The target was a WGR domain-containing protein from a Gammaproteobacteria bacterium.

Target sequence: MRIYLQKPSIDGKSPRFCHLHLQEDIINGWMVIIEAGQQGLAGRISRSHFEQHDDALQALMKSKDTQISKGFRIVFAQGELFTRW

Starting antibody Fv, with its heavy chain (HC) and light chain (LC) each numbered sequentially: VH: EVQLVESGGGVVQPGRSLRLSCAASGFTFSNFYMHWVRQAPGKGLEWVAVIIDNVNKSYYADSVKGRFTISRDNSKSTLYLQMNNLRAEDTAVYYCARNPQPTISHPGPSNNGMDYWGQGTLVTVSS VL: QSVLTQPPSVSAAPGQKVTISCSGSSSNIGRKGVSWYQQLPGTAPKLLIYDNNKRPSGIPDRFSGSKSGTSATLGITGLQTGDEADYYCGTFDLSSKSYVFGGGTKLTVL

The two are predicted to dock like this:
């Protein structure tokens, strides 16, 4: 599952982006990957690990809602939960 | 250049302890899962343990559970293996190996395998 | 025996093709990506194939990998004498919460 968000720059610079990804982890459980920064530059990456899929999914959706509250808008979403947009 | 250099191997008696170190350079250490893999003389590869980033989440082979502890210090780019209550069957060359953590463009870290290995350090457990 | 089963040895002449099998289960090969490792005599293992069929940079395309169900296969074409080595499959195993290797296959180039 992937969610890509953008926020226009106030100063006329390139848009900011946030890219969220949910996948299976190394042995067991789930990982939420967040890459964020200015479009066209390397973003900062953070990773969170969860034993349960539902916990990882809730964390992903909470991160998405946080970015929307900061003025980001969803550009595209891919995966099983796209109908909840 | 990517380097992994193991140290701390040697000859020890059964029941004693050793601590192995793996010094990493040439890459962003915190972006990698780190493994220990051992190979007894004339035998195949045996996986020992993995540690995931600074979260201290780790997994162990059943043969070493309760005796071995994997740890890492990302500020020093160093991986450790504390080996307690050593047995003759722990005699092996011990390798450290890196396994990339996923990115958005390279998902599935379990799918990337152990892409770089050190040259190993020998541990001999004998009376 | 190993969780992942490999033939103990294979052989072929220079220039020929060989395949090495790796048989596992639904808790490992059936669910996780398979890697293949080459170990030349007296050296550390080297990654040849990851994620079933992908090659790291610097690995020639005469090395290939595939997966079907709970089995994986390493293919080597255009065999060279420098390909004599031990070959290991490896993957994560969900049932034991560990990484597992096959027992290894010794390749002889005759």
């Amino acid at each position: 599952m992937r969610i890509y968000l953008q926020k226009p720059s106030i100063d006329g610079k390139s848009p900011r982006f946030c890219h969220l990804h949910l996948q299976e982890d190394i042995i067991n459980g789930w990982m939420v990957i967040i890459e964020a920064g200015q479009q066209g530059l390397a973003g900062r990456i953070s990773r969170s690990h969860f034993e349960q899929h539902d916990d990882a999914l809730q964390a992903l959706m909470k991160s998405k809602d946080t970015q929307i509250s900061k003025g980001f808008r969803i550009v595209f979403a891919q995966g099983e939960l796209f109908t909840r947009w | 250049e990517v380097q992994l250099v193991e140290s701390g191997g040697g000859v020890v008696q059964p029941g004693r302890s050793l601590r192995l170190s793996c010094a990493a350079s040439g890459f962003t250490f915190s972006n990698f899962y780190m493994h220990w893999v051992r190979q007894a003389p004339g035998k195949g590869l045996e996986w020992v343990a993995v540690i995931i980033d600074n979260v201290n989440k780790s997994y162990y082979a059943d043969s070493v559970k309760g005796r071995f502890t994997i740890s890492r210090d990302n500020s020093k780019s160093t991986l450790y293996l504390q080996m307690n209550n050593l047995r003759a069957e722990d005699t092996a060359v011990y390798y450290c190996a890196r396994n990339p953590q996923p990115t958005i463009s390279h998902p599935g870290p379990s799918n990337n395998g152990m892409d770089y290995w050190g040259q190993g350090t020998l541990v001999t457990v004998s009376s | 025996q190993s969780v992942l089963t490999q033939p103990p040895s294979v052989s072929a002449a220079p220039g020929q093709k060989v395949t090495i099998s790796c048989s596992g289960s639904s808790s490992n090969i059936g669910r996780k990506g398979v890697s293949w490792y080459q170990q030349l005599p007296g050296t550390a293992p080297k990654l040849l194939i990851y994620d079933n069929n992908k090659r790291p940079s610097g690995i020639p395309d005469r090395f290939s990998g595939s997966k079907s169900g709970t089995s994986a296969t390493l293919g080597i074409t255009g065999l060279q004498t420098g390909d004599e080595a031990d070959y290991y499959c490896g993957t994560f195993d969900l049932s034991s919460k560990s990484y597992v290797f096959g027992g290894g296959t010794k390749l002889t180039v005759l």

All structures and outcomes here were computed predictions, not measurements.

## Step 1: HC Pro102 and Thr103

HC proline 102 to valine plus HC threonine 103 to valine, versus the starting design: predicted binding was weaker. The proline had rested against target Gln23 and Met31, its backbone hydrogen-bonded to target Arg47, while the threonine made only marginal contact. The variant could not be placed reliably, and the start remained the working design.

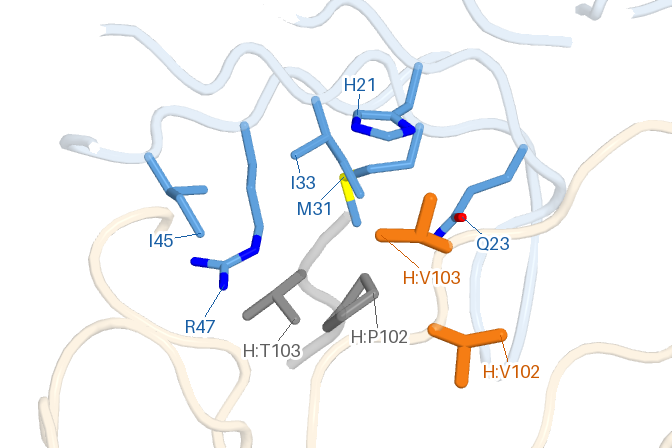
HC proline 102 and threonine 103 to valine near target Met31 and Arg47, with old side chains gray, new ones orange and target residues blue. Throughout, dashed lines are the polar contacts of just the one model drawn; the text counts only contacts that most of the models share.

## Step 2: HC Asn31 and Asn54

Per the model, HC asparagine 31 to aspartate with HC asparagine 54 to glutamine probably raised affinity. Position 31 lost its hydrogen bond to target Arg47, and neither new residue made steady contact. Elsewhere, HC Tyr33 gained packing against target Asp25 and Ile27, while contacts with target Gln23 were lost. These shifts did not clearly explain the gain. Both mutations were carried forward.

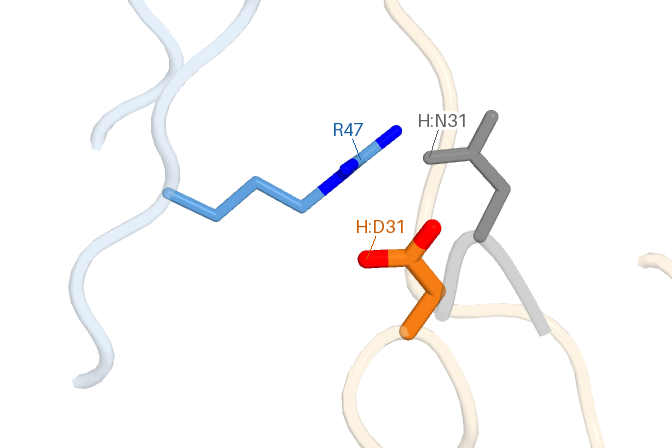
HC asparagine 31 to aspartate, with target Arg47.

## Step 3: HC Pro102 and LC Arg31

A variant with HC proline 102 to glutamine and LC arginine 31 to isoleucine was set against the working design, and its predicted binding was far inferior. The proline had contacted target Ile26, Met31 and Arg47. The arginine had formed a salt bridge with target Glu24, which isoleucine cannot do. No dependable pose emerged, and the pair was dropped.

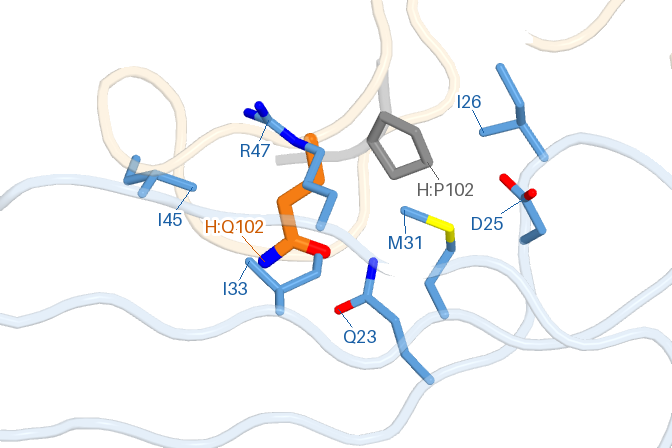
HC proline 102 to glutamine, overlaid on the earlier pose near target Ile26, Met31 and Arg47.

## Step 4: HC Tyr33 and Pro102

HC tyrosine 33 to histidine plus HC proline 102 to threonine, versus the working design: predicted binding was far weaker. The tyrosine had hydrogen-bonded to target Asp25 and lain against target Ile26 and Ile27. Histidine is shorter and threonine lacks proline's rigid ring, so either might explain the uncertain placement. Neither was kept.

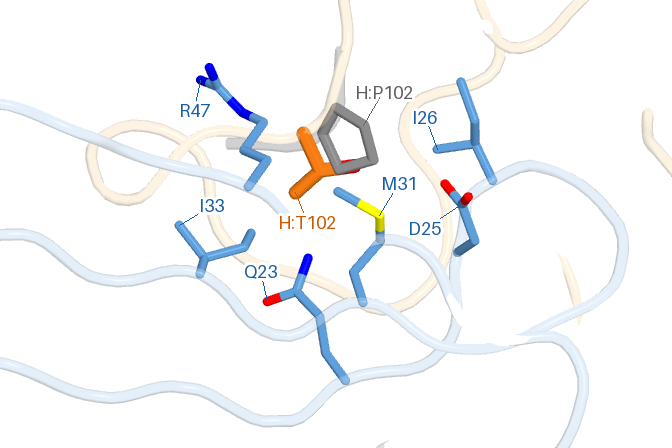
HC proline 102 to threonine, overlaid on the earlier pose near target Ile26, Met31 and Arg47.

## Step 5: HC Pro102 and Ser105

Per the model, HC proline 102 to alanine with HC serine 105 to aspartate probably lowered affinity. The serine had no stable contact to lose, which suggested that the proline's shape mattered, although the added charge could also have hurt. The variant had no reliable pose and was discarded.

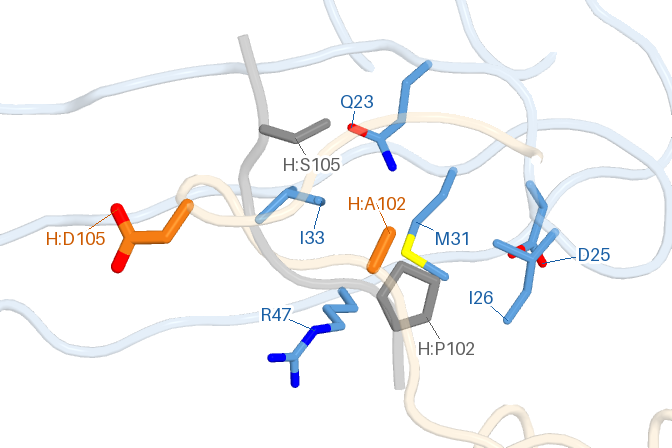
HC proline 102 to alanine and serine 105 to aspartate, with target Met31 and Arg47.

## Step 6: HC Tyr59 and Pro109

Set against the working design, HC tyrosine 59 to leucine with HC proline 109 to leucine gave inferior predicted binding. The tyrosine had packed against target Ile27 and hydrogen-bonded to target Asn28 and Glu51, bonds a leucine side chain cannot make. The proline had only grazed target Glu24. Placement became uncertain, and both mutations were dropped.

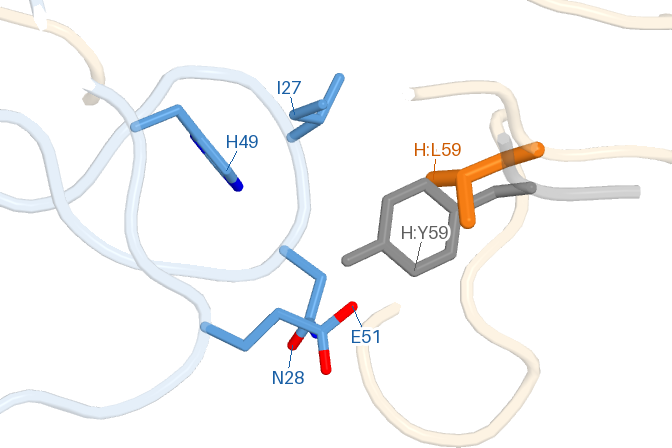
HC tyrosine 59 to leucine, with target Ile27, Asn28 and Glu51.

## Step 7: HC Tyr33 and Ile52

HC tyrosine 33 to threonine plus HC isoleucine 52 to threonine, versus the working design: computed binding was far weaker. The original pair had covered target Asp25 through Ile27 and His49. The smaller, polar threonines probably could not fill that space. No credible pose was found, and the working design stood.

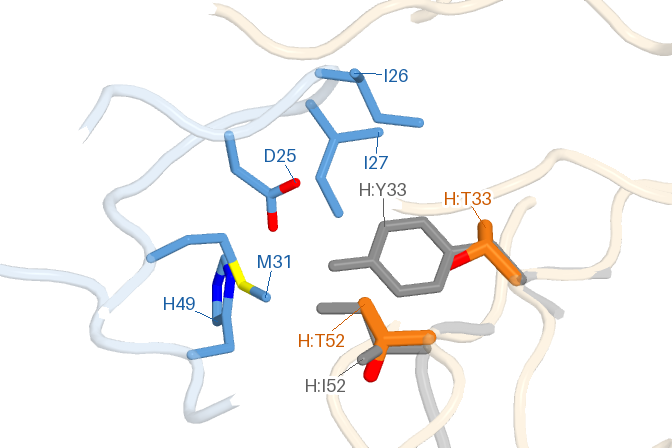
HC tyrosine 33 and isoleucine 52 to threonine, overlaid on the earlier pose near target Asp25, Ile27 and His49.

## Step 8: HC Tyr33 and LC Lys97

The model indicated that HC tyrosine 33 to phenylalanine with LC lysine 97 to serine probably reduced affinity. Phenylalanine still met target Ile26 but lost target Asp25 and Ile27. Serine replaced the lysine's packing on target Asn28 with a hydrogen bond, while HC Tyr59 lost contacts there. The missing tyrosine hydroxyl was a plausible cost, though not tested alone. Neither mutation was retained.

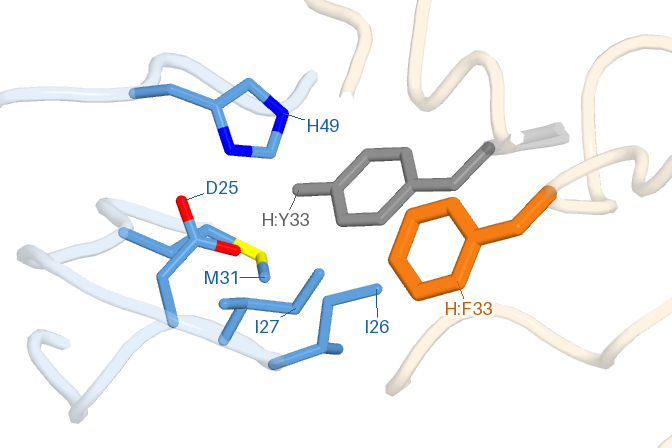
HC tyrosine 33 to phenylalanine, with target Asp25, Ile26 and Ile27.

## Step 9: HC Ile52 and Thr103

HC isoleucine 52 to aspartate with HC threonine 103 to serine was compared with the working design, and modelled binding was inferior. The isoleucine had sat against target Ile27 and His49, where burying a charge could be costly. The threonine had only brushed the target. The variant lacked a trustworthy pose and was set aside.

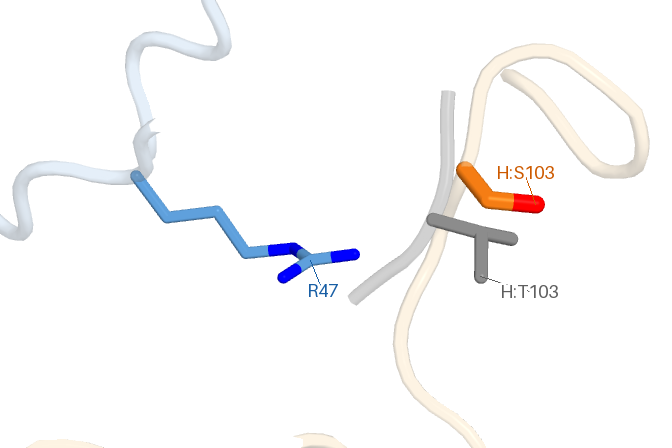
HC threonine 103 to serine, with target Arg47.

## Step 10: HC Tyr33 and Tyr59

HC tyrosine 33 to arginine plus HC tyrosine 59 to alanine, versus the working design: predicted binding was weaker. Arginine kept contact with target Ile26 and alanine with target Ile27, but the tyrosines' hydrogen bonds disappeared. A new salt bridge from HC Asp31 to target Arg47 apparently did not compensate. The pair was rejected.

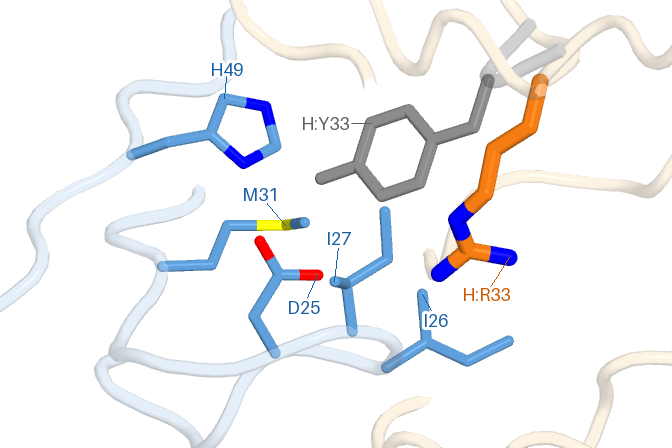
HC tyrosine 33 to arginine, with target Asp25, Ile26 and Ile27.

## Step 11: HC Asn99 and Ser110

Per the model, HC asparagine 99 to phenylalanine with HC serine 110 to tyrosine probably boosted affinity. Both original residues had only skimmed target Ile26. The phenylalanine now packed against it, while the tyrosine's contact stayed marginal. HC Asp31 also gained a salt bridge with target Arg47. Better nonpolar cover of target Ile26 may have helped. Both mutations entered the working design.

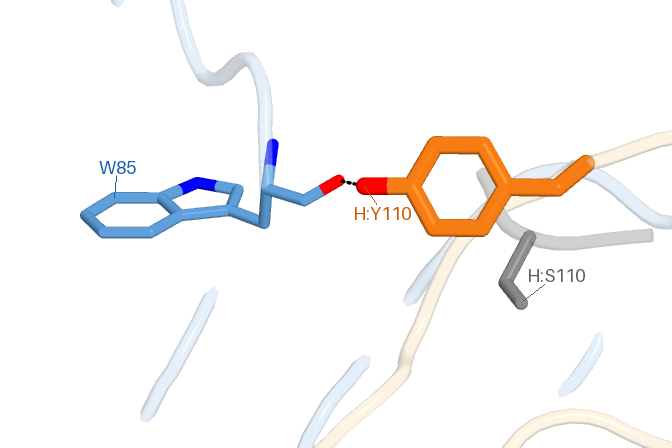
HC serine 110 to tyrosine, with target Trp85.

## Step 12: HC Ile104 and Tyr110

Set against the working design, HC isoleucine 104 to phenylalanine with HC tyrosine 110 to asparagine had far inferior predicted binding. The isoleucine had fitted against target strand residues His19 and Ile33, with a backbone hydrogen bond to target Arg2. A bulkier ring may not have fitted there, but without a reliable pose the cause stayed open. Both were dropped.

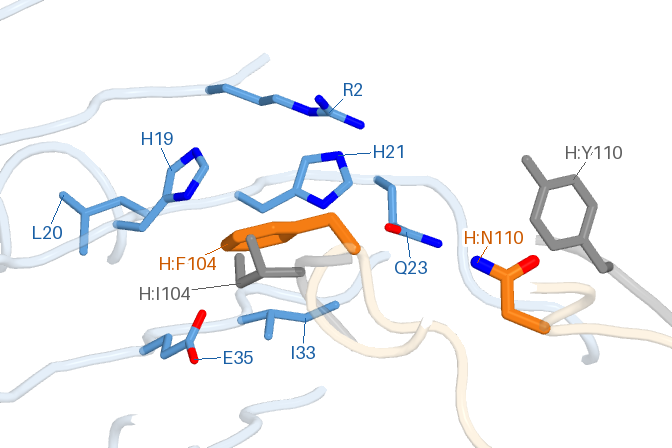
HC isoleucine 104 to phenylalanine and tyrosine 110 to asparagine, with target Arg2, His19 and Ile33.

## Step 13: HC Lys57 and Gly108

HC lysine 57 to histidine plus HC glycine 108 to aspartate, versus the working design: predicted binding was stronger. Histidine kept the lysine's packing on target His49 and added target Glu51, perhaps because a flat ring suited that surface. The glycine had grazed target Gln23, whereas aspartate made no lasting contact. HC Ile52 and Ile104 gained packing on target Ile26 and His21, respectively. Both mutations were kept, their separate effects unknown.

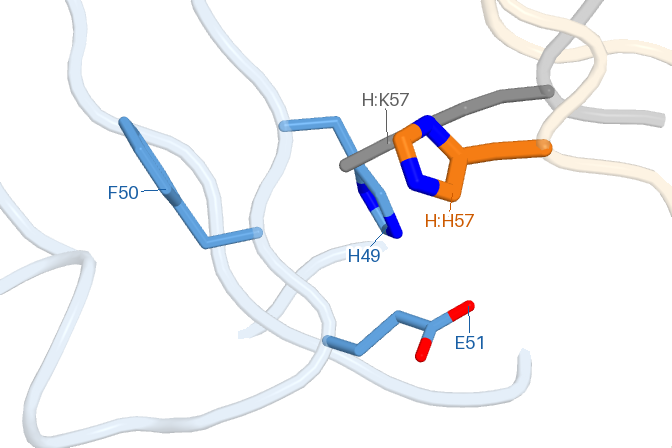
HC lysine 57 to histidine, with target His49 and Glu51.

## Step 14: HC Gln101 and Tyr110

According to the model, HC glutamine 101 to proline with HC tyrosine 110 to asparagine probably lowered affinity. Proline preserved the packing on target Arg47. The tyrosine by now hydrogen-bonded to the backbone of target Asp25 and Ile27, and the shorter asparagine reached only the former. That loss, and HC Tyr59's lost contacts with target Asn28, may have contributed. The working design was unchanged.

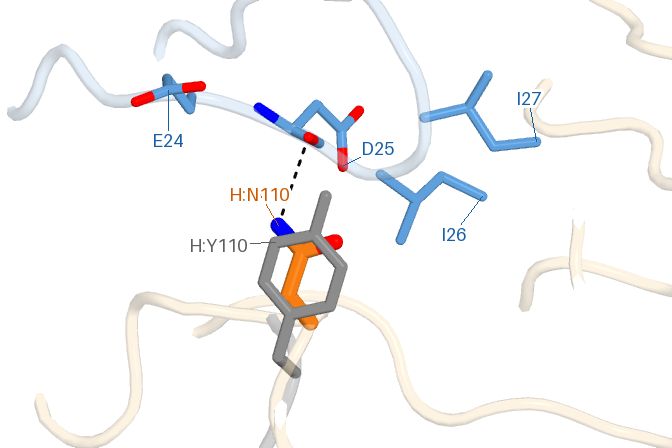
HC tyrosine 110 to asparagine, with target Asp25, Ile26 and Ile27.

## Step 15: HC His57 and Pro102

HC histidine 57 to lysine with HC proline 102 to phenylalanine was set against the working design, and computed binding was far inferior. The histidine had contacted target His49 and Glu51. The proline had nestled against target Met31 and Ile33, where phenylalanine may have distorted the binder's loop. The variant could not be placed with confidence and was discarded.

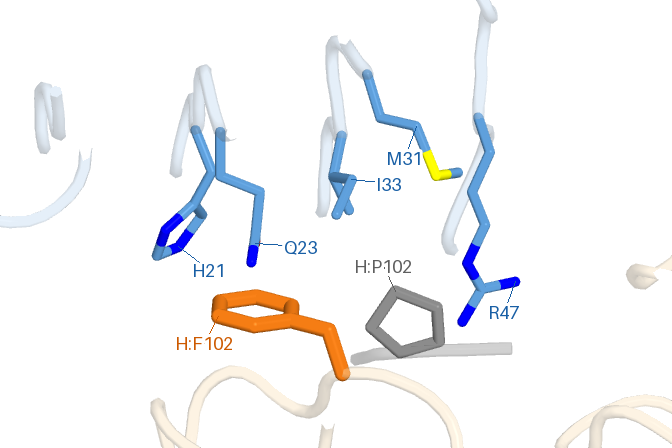
HC proline 102 to phenylalanine, with target Met31, Ile33 and Arg47.

## Step 16: HC Pro102 and LC Tyr99

HC proline 102 to phenylalanine plus LC tyrosine 99 to alanine, versus the working design: predicted binding was far weaker, again without a dependable pose. The tyrosine had no steady target contact, so the repeated loss pointed toward the proline, although the tyrosine could have supported the antibody's loops. Neither mutation was kept.

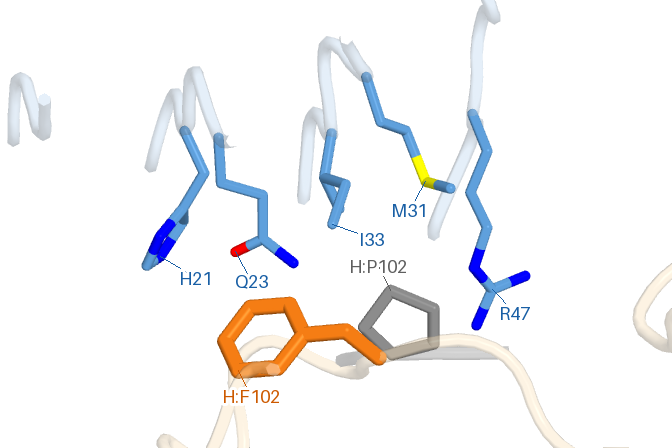
HC proline 102 to phenylalanine, with target Gln23, Met31 and Ile33.

## Step 17: HC Tyr33 and Asp53

Per the model, HC tyrosine 33 to phenylalanine with HC aspartate 53 to asparagine probably cut affinity sharply. Phenylalanine lacked the hydroxyl that had bonded to target Asp25, while the aspartate had only brushed target His49. Unlike in step 8, no reliable pose remained, so the partner mutation or the changed background may also have mattered. Both were rejected.

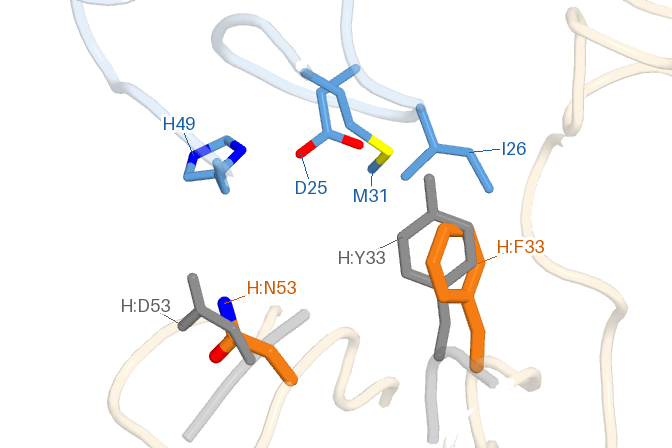
HC tyrosine 33 to phenylalanine and aspartate 53 to asparagine, with target Asp25 and His49.

## Step 18: HC Tyr59 and Tyr110

Compared with the working design, HC tyrosine 59 to phenylalanine with HC tyrosine 110 to isoleucine gave far inferior predicted binding. Phenylalanine still packed against target Ile27 and Asn28, and isoleucine against target Ile26. However, the hydrogen bonds to the backbone of target Asp25, Ile27 and Asn28 were gone, suggesting that packing alone was insufficient on this loop. The pair was dropped.

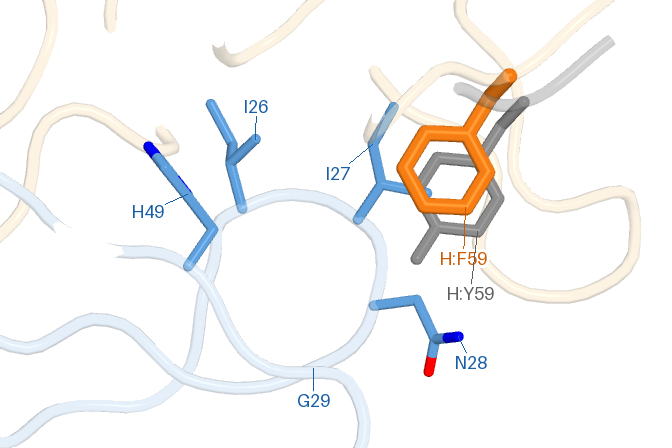
HC tyrosine 59 to phenylalanine, with target Ile27 and Asn28.

## The resulting design

The best design came from step 13 and carried HC Asp31, Gln54, His57, Phe99, Asp108 and Tyr110, with the LC unchanged. Its predicted binding was far stronger than the start's, and its interface was modelled with moderate confidence.

Final sequence: VH: EVQLVESGGGVVQPGRSLRLSCAASGFTFSDFYMHWVRQAPGKGLEWVAVIIDQVNHSYYADSVKGRFTISRDNSKSTLYLQMNNLRAEDTAVYYCARFPQPTISHPDPYNNGMDYWGQGTLVTVSS VL: QSVLTQPPSVSAAPGQKVTISCSGSSSNIGRKGVSWYQQLPGTAPKLLIYDNNKRPSGIPDRFSGSKSGTSATLGITGLQTGDEADYYCGTFDLSSKSYVFGGGTKLTVL

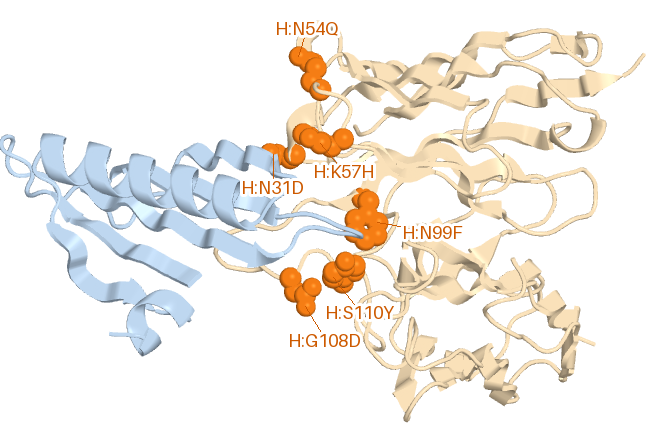
The final complex, with the target pale blue, the binder pale orange and side chains that differ from the start as orange spheres.

## What the predictions favored

On the target loop from Asp25 to Asn28, the predictions favored packing combined with hydrogen bonds, supplied by tyrosines at HC 33, 59 and 110. HC Ile52, HC Pro109 and LC Phe92 added nonpolar cover there.

On the target strands, they favored compact nonpolar residues: HC Pro102 against target Met31 and Ile33, and HC Ile104 against target His19, His21 and Ile33. Target Arg47 took a salt bridge from HC Asp31 and a hydrogen bond from the HC Pro102 backbone, while HC His57 covered target His49 and Glu51.

The predictions argued against replacing HC Pro102, removing those tyrosines' hydroxyls, making HC 52 polar or enlarging HC 104. Every mutation was tried with a partner, so each of these single-position preferences remained an inference.